Client: The target is the bacterial DUF2203 domain-containing protein, and its sequence is: MTIETKYFTPLEACNTLPLVKKIVKDILDTSREMKLLADDFGVKDINNNPRLRKMADEINGFISELEEIGCFYKDWNFTIGLVDFPAVIDNREVMLCWKSDEDDIKFYHDIDSGYSGRKPIPEEYLNS
The binder is an 88-residue minibinder, and the first template is: MKTAKELYKELGINVELIEKDPEAKEEAKKFVKKMIKDGAFDKITPEEEEAAIIFKASQFHLAEIFGIATKDVQDKFSLNYFMDFLRR

Predicted starting complex, target first:
């Protein structure tokens, strides 16, 4: 990481979530349209299609907006939307994790453990 | 109970395009086999393994199209969510 990491409390992440939801919606809407157009062309080489290139640039721009906020987009199938927020729980660096069908941020995962699944945020951290 | 085909349709995974991208499919096979070797999934069936490969191949395929950095596509977390749906 070439920039300084912002660490969120669960409350800060929840307060940021309305903005994050709008950006994720833009990502998912744009990616859905792009998938439909790519299917229509039936070709792998979309670099020569200015409309698809512009949409790819837009998606990467939206992902960069999340990074400017300090969080990270994690759904590379562009289906449900997953966003990680760096945080500290029990003096360990973790990621608070939001899935777009969830109303709030209530789960986290270890940075290096992408296989362990999500864990509920301990109650003593939810109000800080 | 949903079939793998029904789940691909719900998730917007275009299997025909994935079959035309052997590099993405090969990368996905390597990725999934390593996760299985590392103990990521309890008693995975061959059908579940193939479904996981196609799910991951879709990520590698889309990353090439969307210009997503290769390091970002190495994310292992989202495959756990897919497997939960598949094994439901």
């Amino acid at each position: 990481m070439t920039i300084e990491t912002k660490y969120f409390t669960p409350l800060e992440a929840c307060n940021t979530l309305p903005l994050v939801k709008k950006i994720v919606k833009d990502i998912l809407d744009t990616s859905r349209e792009m998938k439909l157009l790519a299917d229509d062309f039936g070709v792998k080489d979309i670099n020569n299609n200015p409309r698809l290139r512009k949409m790819a640039d837009e998606i990467n721009g939206f992902i960069s907006e999340l990074e400017e906020i300090g969080c990270f987009y994690k759904d590379w199938n562009f289906t449900i939307g997953l966003v990680d927020f760096p945080a500290v729980i029990d003096n360990r660096e973790v990621m608070l994790c939001w899935k777009s069908d969830e109303d709030d941020i209530k789960f986290y995962h270890d940075i290096d453990s992408g296989y362990s699944g999500r864990k509920p945020i301990p109650e003593e951290y939810l109000n800080s | 109970m949903k079939t793998a085909k029904e789940l691909y349709k719900e998730l917007g995974i275009n299997v025909e395009l994935i079959e035309k991208d052997p590099e993405a499919k090969e990368e996905a096979k390597k990725f999934v086999k390593k996760m299985i070797k590392d103990g990521a999934f309890d008693k995975i069936t061959p059908e579940e393994e193939e479904a996981a490969i196609i799910f991951k191949a879709s990520q590698f395929h889309l990353a090439e199209i969307f210009g997503i950095a290769t390091k970002d596509v190495q994310d292992k977390f989202s495959l756990n969510y897919f497997m939960d749906f598949l094994r439901r």
All structures here, and every gain, loss or lack of change in binding, are computational estimates, not measurements. The first variant carries a single mutation, D to L at position 21. What does it do?

Consultant: D21 sits in a loop of the binder and has no steady contact with the target in the template. The mutation is predicted to impair binding, so the template stays as it is. The model does not place L21 reliably, and D21 had no clear contact to lose, so the contacts do not explain the result.

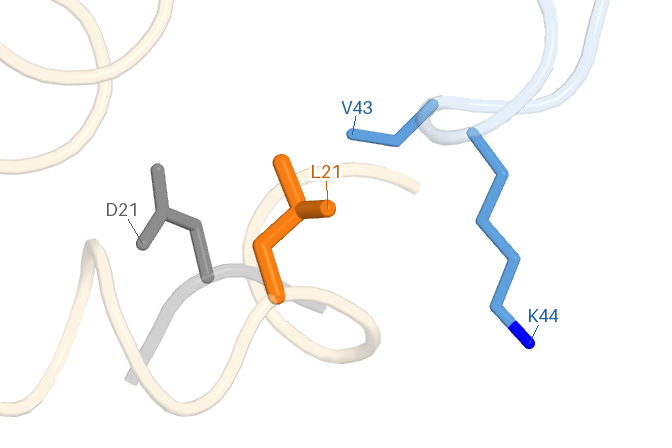
Close-up of D to L at position 21, with the old side chain in gray, the new one in orange and target residues V43 and K44 in blue. Here and below, any dashes link polar atoms that lie close in one sampled model; some don't hold up in repeat predictions, and the text doesn't count them.

Client: Next is a double variant: Q to R at position 59 and F to R at position 77. What do those residues touch, and what follows?

Consultant: Q59, on the binder's helix 4, packs against the target's W76. F77, on helix 6, rests on the target's C97, H109 and R118. Together the two mutations are predicted to impair binding severely, and the template is kept. Neither arginine gets a dependable position in the model. One plausible factor is that R77 brings a positive charge to a site beside the target's own R118, but the pair was changed together, so the blame cannot be divided.

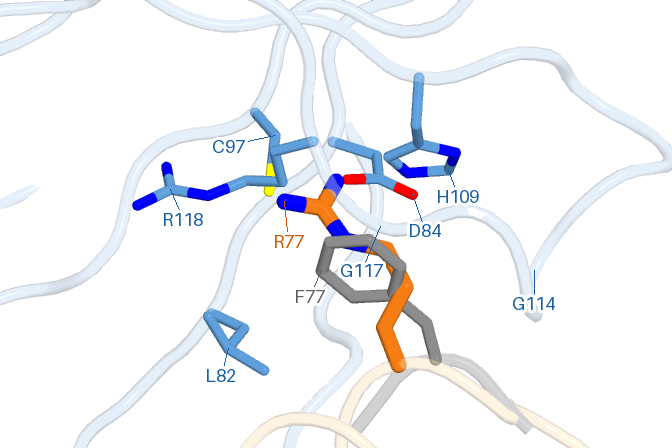
Close-up of F to R at position 77, with the variant laid onto the earlier design's pose and target residues L82, D84, C97, H109, G114, G117 and R118 drawn.

Client: What about a milder change at that helix 6 position, F to Y at position 77 alone?

Consultant: The starting point is the same: F77 against the target's C97, H109 and R118. This variant is predicted to leave binding about unchanged, so the template does not move. Y77 keeps its contact with H109 and adds L82, G114 and Y115, while the binder's N80 loses its hydrogen bond to the backbone of G114. Tyrosine is still a large aromatic, which probably lets it stand in for phenylalanine here.

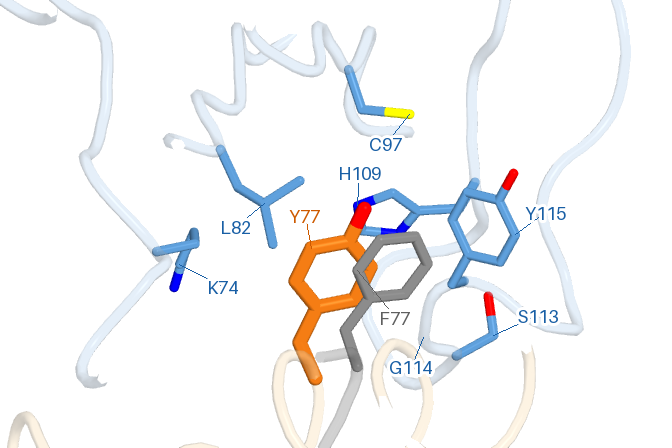
Close-up of F to Y at position 77, with target residues K74, L82, C97, H109, S113, G114 and Y115 drawn.

Client: And a variant with F to T at position 66 plus F to L at position 77?

Consultant: F66 is on helix 4, where its side chain packs among the target's S31, M34, I59 and F78 and its backbone hydrogen-bonds to N60. F77 has the contacts already described. The pair is predicted to impair binding severely, and the template stands. Neither new side chain is placed with confidence. T66 is much smaller and more polar than phenylalanine, so a poorly filled greasy site is a likely contributor, though this variant cannot separate it from the change at position 77.

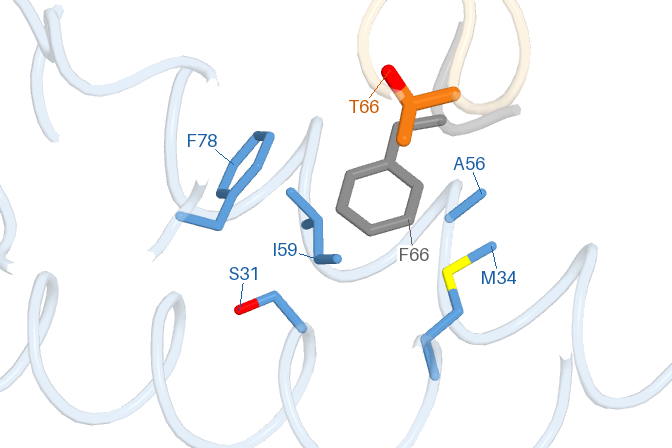
Close-up of F to T at position 66, with the variant laid onto the earlier design's pose and target residues S31, M34, A56, I59 and F78 drawn.

Client: The next variant combines L to F at position 11 with Y to D at position 81. What are the old residues doing?

Consultant: L11, on helix 1, makes only slight contact with the target's T79. Y81, on helix 6, packs on L82, K99 and R118 and hydrogen-bonds to R118. Together the mutations are predicted to improve binding, and the double variant becomes the new template. The binder shifts in its modelled pose. F11 now packs on the target's N77, while D81 packs on Y115 and S116 and hydrogen-bonds to the backbone of both and to S116 itself. Those polar contacts may help, but credit cannot be assigned to either mutation alone.

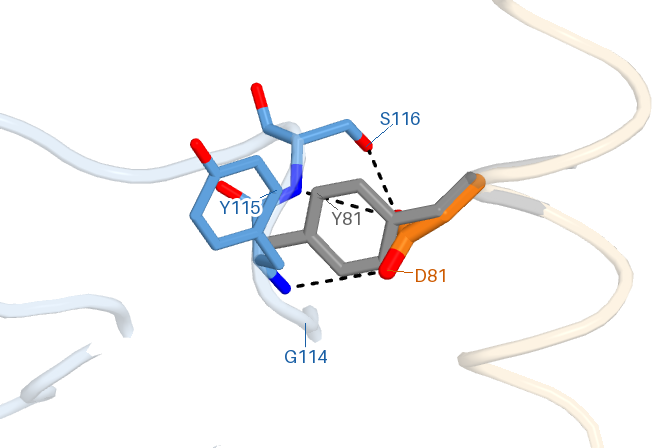
Close-up of Y to D at position 81, with the old binder laid onto the new pose and target residues G114, Y115 and S116 drawn.

Client: On that template, what happens with S to Y at position 58?

Consultant: S58 lies on helix 4 and only grazes the target's N77. Replacing it is predicted to impair binding, so the template remains. Y58 gains little, brushing K35 and N77, and the binder's F11 no longer packs on N77. The likely reason is size: a bulky ring seems to disturb its surroundings without earning a firm contact.

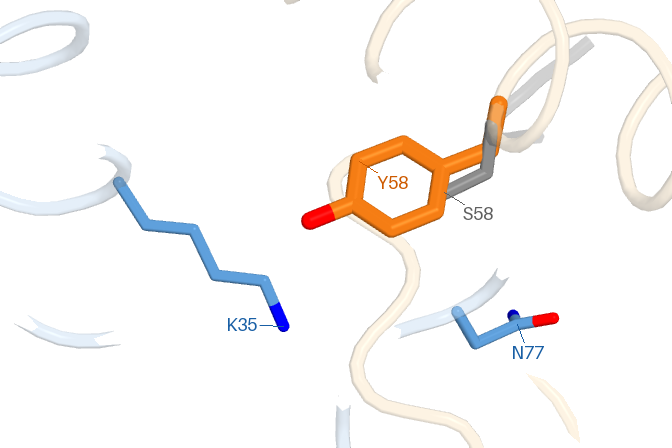
Close-up of S to Y at position 58, with target residues K35 and N77 drawn.

Client: F11 is itself a recent arrival. How does F to H at position 11 compare?

Consultant: In the template, F11 packs on the target's N77. The histidine variant is predicted to have no real effect on binding, and the template is retained. H11 still packs on N77. Nearby, the binder's S58 gains a hydrogen bond to N77 while F55 loses its packing there. Both rings can cover N77, which may be why the swap is neutral.

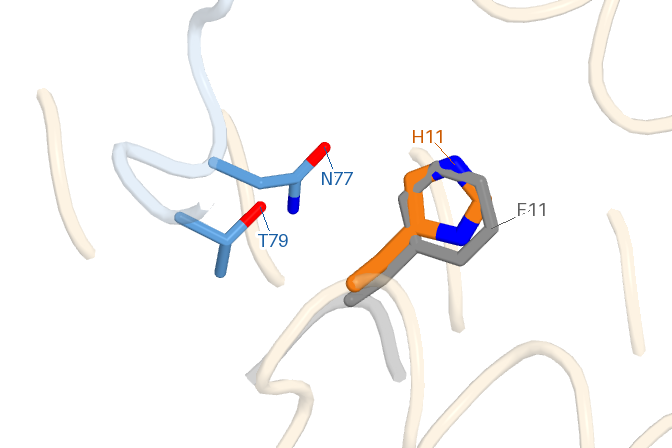
Close-up of F to H at position 11, with target residues N77 and T79 drawn.

Client: Now two mutations at the end of helix 4 and just after it: F to I at position 66 and I to T at position 68.

Consultant: F66 has its place among the target's S31, M34, I59 and F78, with the backbone bond to N60. I68, in the following loop, packs on W76 and F78. This pair is predicted to impair binding severely, leaving the template in place. I66 keeps most contacts but loses S31; T68 keeps W76 but loses F78. Both changes trim greasy bulk, a reasonable suspect, but their shares cannot be told apart here.

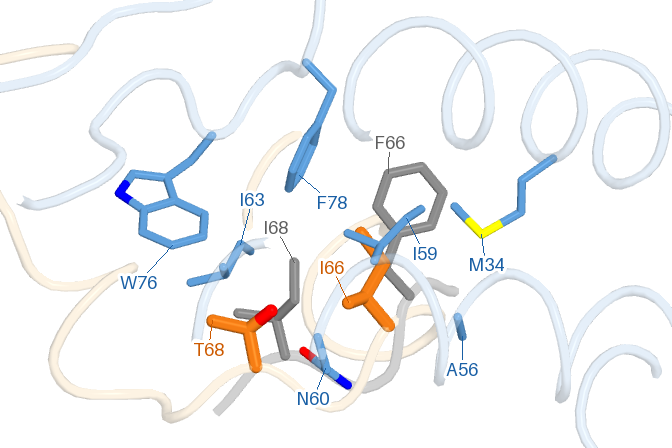
Close-up of F to I at position 66 and I to T at position 68, with target residues M34, A56, I59, N60, I63, W76 and F78 drawn.

Client: Position 59 returns, this time with Q to E. What changes?

Consultant: Q59 now packs on the target's W76 and N77 and hydrogen-bonds to N77. Glutamate is predicted to improve binding, and this variant becomes the template. The contacts do not readily explain it: E59 keeps W76 but gives up N77, and the binder's F11 and F55 also stop packing on N77. In partial exchange, S58 hydrogen-bonds to N77 and F66 reaches K35.

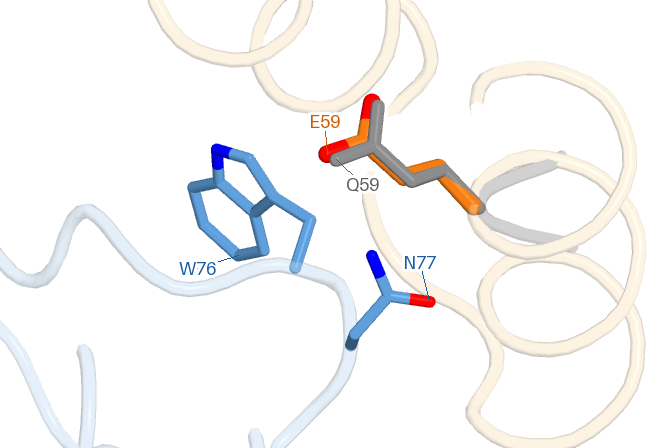
Close-up of Q to E at position 59, with target residues W76 and N77 drawn.

Client: And F to E at position 77, a charge in place of an aromatic ring?

Consultant: Since the pose shifted, F77 packs on the target's D112 and S113. The mutation is predicted to improve binding, and the variant is the new template. E77 forms a salt bridge with the target's K74 and packs on G114, although it also sits near D84, which carries the same charge. The binder's E23 loses its salt bridge with K44. The attraction to K74 probably outweighs these costs.

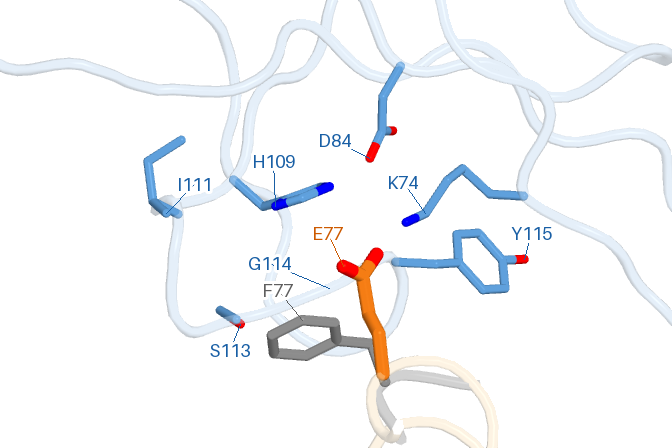
Close-up of F to E at position 77, with target residues K74, D84, H109, I111, S113, G114 and Y115 drawn.

Client: Next come D to E at position 75 and D to L at position 81, together.

Consultant: D75, in a loop, forms a salt bridge with the target's K74. D81 packs on G114, Y115 and S116, with hydrogen bonds to S116 and to the backbone of Y115 and S116. The double variant is predicted to impair binding severely, so the template holds. The pose shifts: E75 packs on K74 and W76 and hydrogen-bonds to W76, L81 turns to I80, K99 and Y115, and the binder's E77 loses its salt bridge with K74. Leucine cannot replace aspartate's side-chain hydrogen bonds, a likely part of the loss, but the two mutations are not separated.

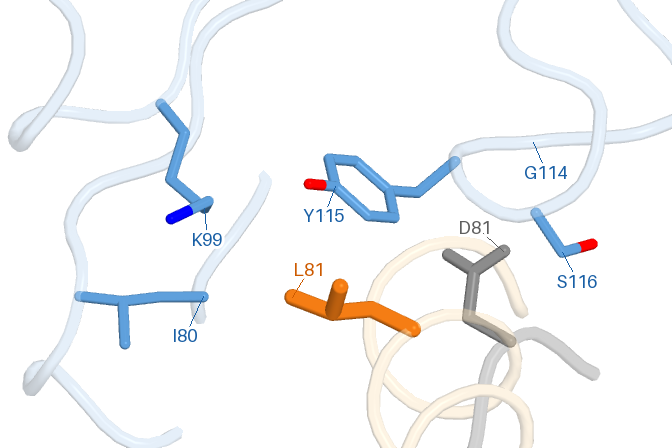
Close-up of D to L at position 81, with target residues I80, K99, G114, Y115 and S116 drawn.

Client: Does F to I at position 66 fare differently on its own?

Consultant: F66 now packs on the target's S31, M34, K35, I59 and F78, and its backbone bonds to N60. Alone, the mutation is predicted to impair binding, and the template is unchanged. I66 keeps M34, I59, F78 and the backbone bond, but loses S31 and K35. Isoleucine is greasy yet smaller, so the site probably wants the full size of the ring.

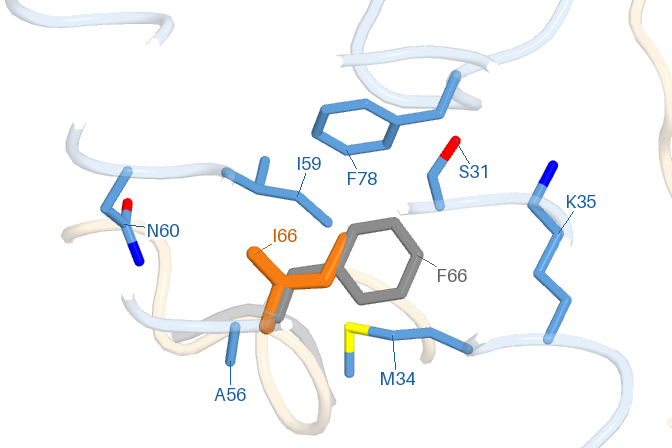
Close-up of F to I at position 66, with target residues S31, M34, K35, A56, I59, N60 and F78 drawn.

Client: What about reversing a charge, with D to K at position 72?

Consultant: D72, on helix 5, packs on the target's W76 and lies near E67, a like charge. The lysine variant is predicted to bind about as well as the template, which stays. K72 keeps W76 and forms a salt bridge with E67. That looks favorable on paper, yet the contacts do not show why it brings no gain.

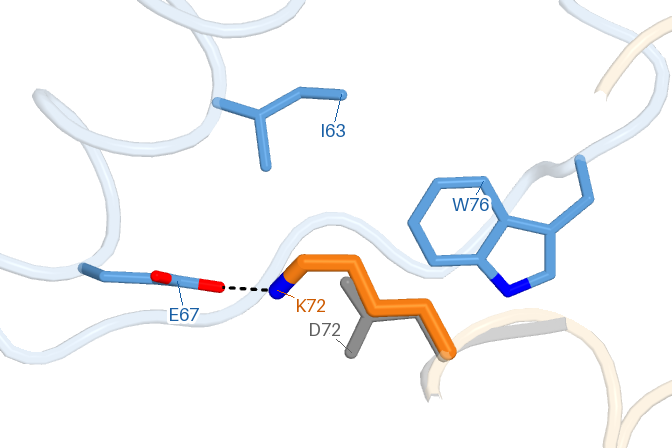
Close-up of D to K at position 72, with target residues I63, E67 and W76 drawn.

Client: And L to Y at position 62, on helix 4?

Consultant: L62 packs on the target's K35 and N77. Tyrosine is predicted to be neutral for binding, so the template carries on. Y62 keeps K35 but not N77, while the binder's E64 picks up K44. A large side chain of either kind seems acceptable here.

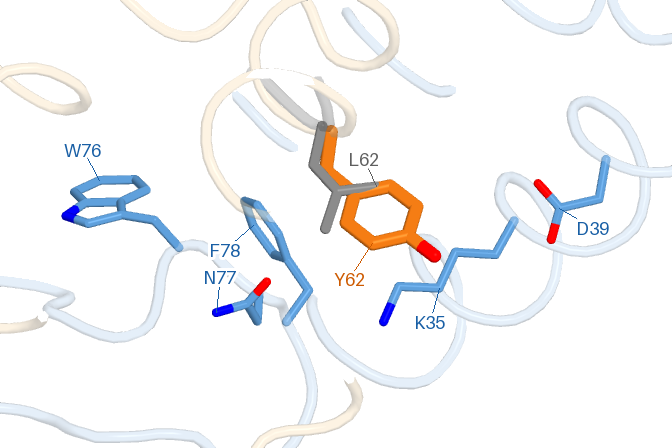
Close-up of L to Y at position 62, with target residues K35, D39, W76, N77 and F78 drawn.

Client: Then D to T at position 84 of the binder?

Consultant: The binder's D84, on helix 6, packs on the target's S116 and hydrogen-bonds to it. The prediction shows no meaningful change in binding, and the template is kept. T84 still packs on S116 but lacks the hydrogen bond, which suggests that this bond adds little.

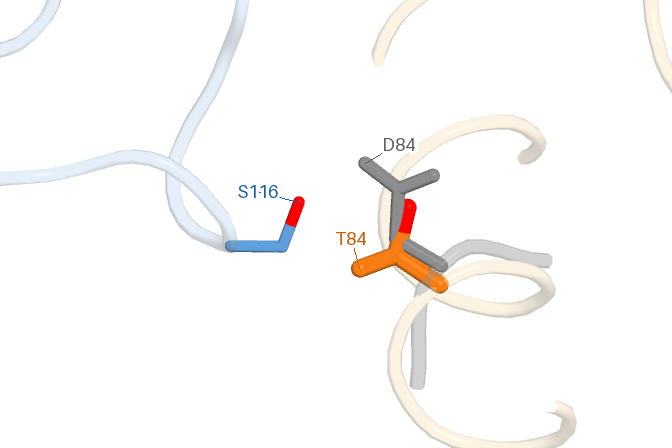
Close-up of D to T at position 84, with target residue S116 drawn.

Client: Back to position 62, now with L to A. How does that compare with tyrosine?

Consultant: The old contacts are the same, K35 and N77 on the target. Alanine is predicted to impair binding severely, and the template stays. A62 loses both contacts and merely skims W76 and F78. Its small size is the likely cause, since tyrosine, which is large, is tolerated.

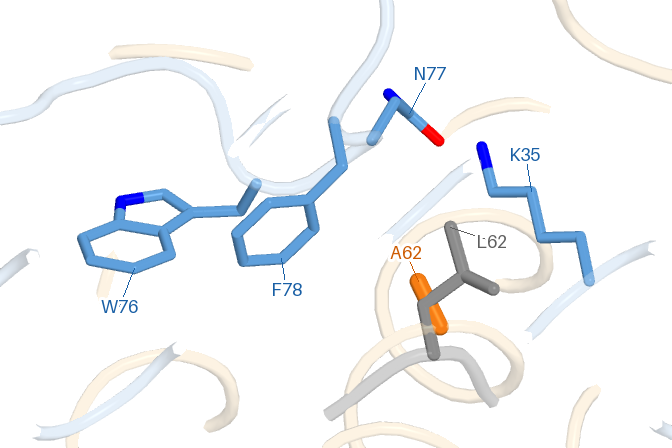
Close-up of L to A at position 62, with target residues K35, W76, N77 and F78 drawn.

Client: Which design is the overall best, and what does this target want from a binder?

Consultant: The best is the template that gained F to E at position 77. It carries four mutations from the start, L11F, Y81D, Q59E and F77E, and is predicted to bind far better than the starting design. Its sequence is: MKTAKELYKEFGINVELIEKDPEAKEEAKKFVKKMIKDGAFDKITPEEEEAAIIFKASEFHLAEIFGIATKDVQDKESLNDFMDFLRR

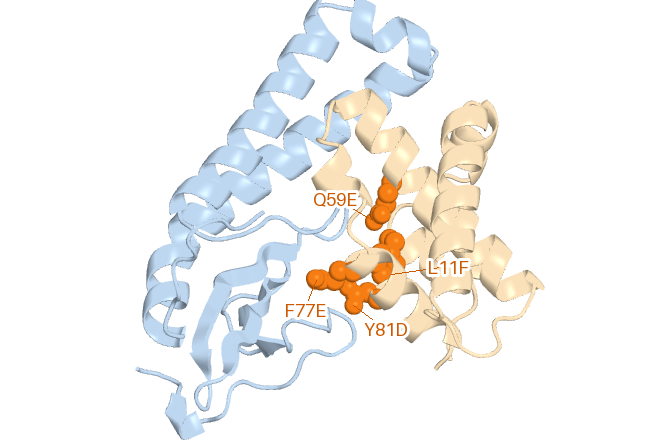
The whole final complex, with the target in pale blue, the binder in pale orange and the side chains that differ from the start as orange spheres.

Consultant: The predictions favor a greasy core on helix 4. Position 66 wants phenylalanine among the target's S31, M34, K35, I59 and F78; isoleucine alone is worse, and threonine appears only in a poor double variant. Position 62 wants bulk over K35 and N77: leucine or tyrosine, not alanine. I68 packs on W76 and F78 and is probably worth keeping, though it was never tested alone.

Around that core, charge and polarity matter. Glutamate is favored at position 77, where it can pair with the target's K74, and at position 59 beside W76, for reasons the contacts leave open. Arginine at both positions together does badly. Aspartate at position 81 suits the polar stretch at Y115 and S116, but its evidence comes only from double variants, as does the case for keeping D75 near K74.

Position 58 favors small serine over tyrosine. Position 11 accepts phenylalanine or histidine, position 72 aspartate or lysine, and position 84 aspartate or threonine, so these last three offer room for other needs. Leucine at position 21 is best avoided, even without a contact to explain why.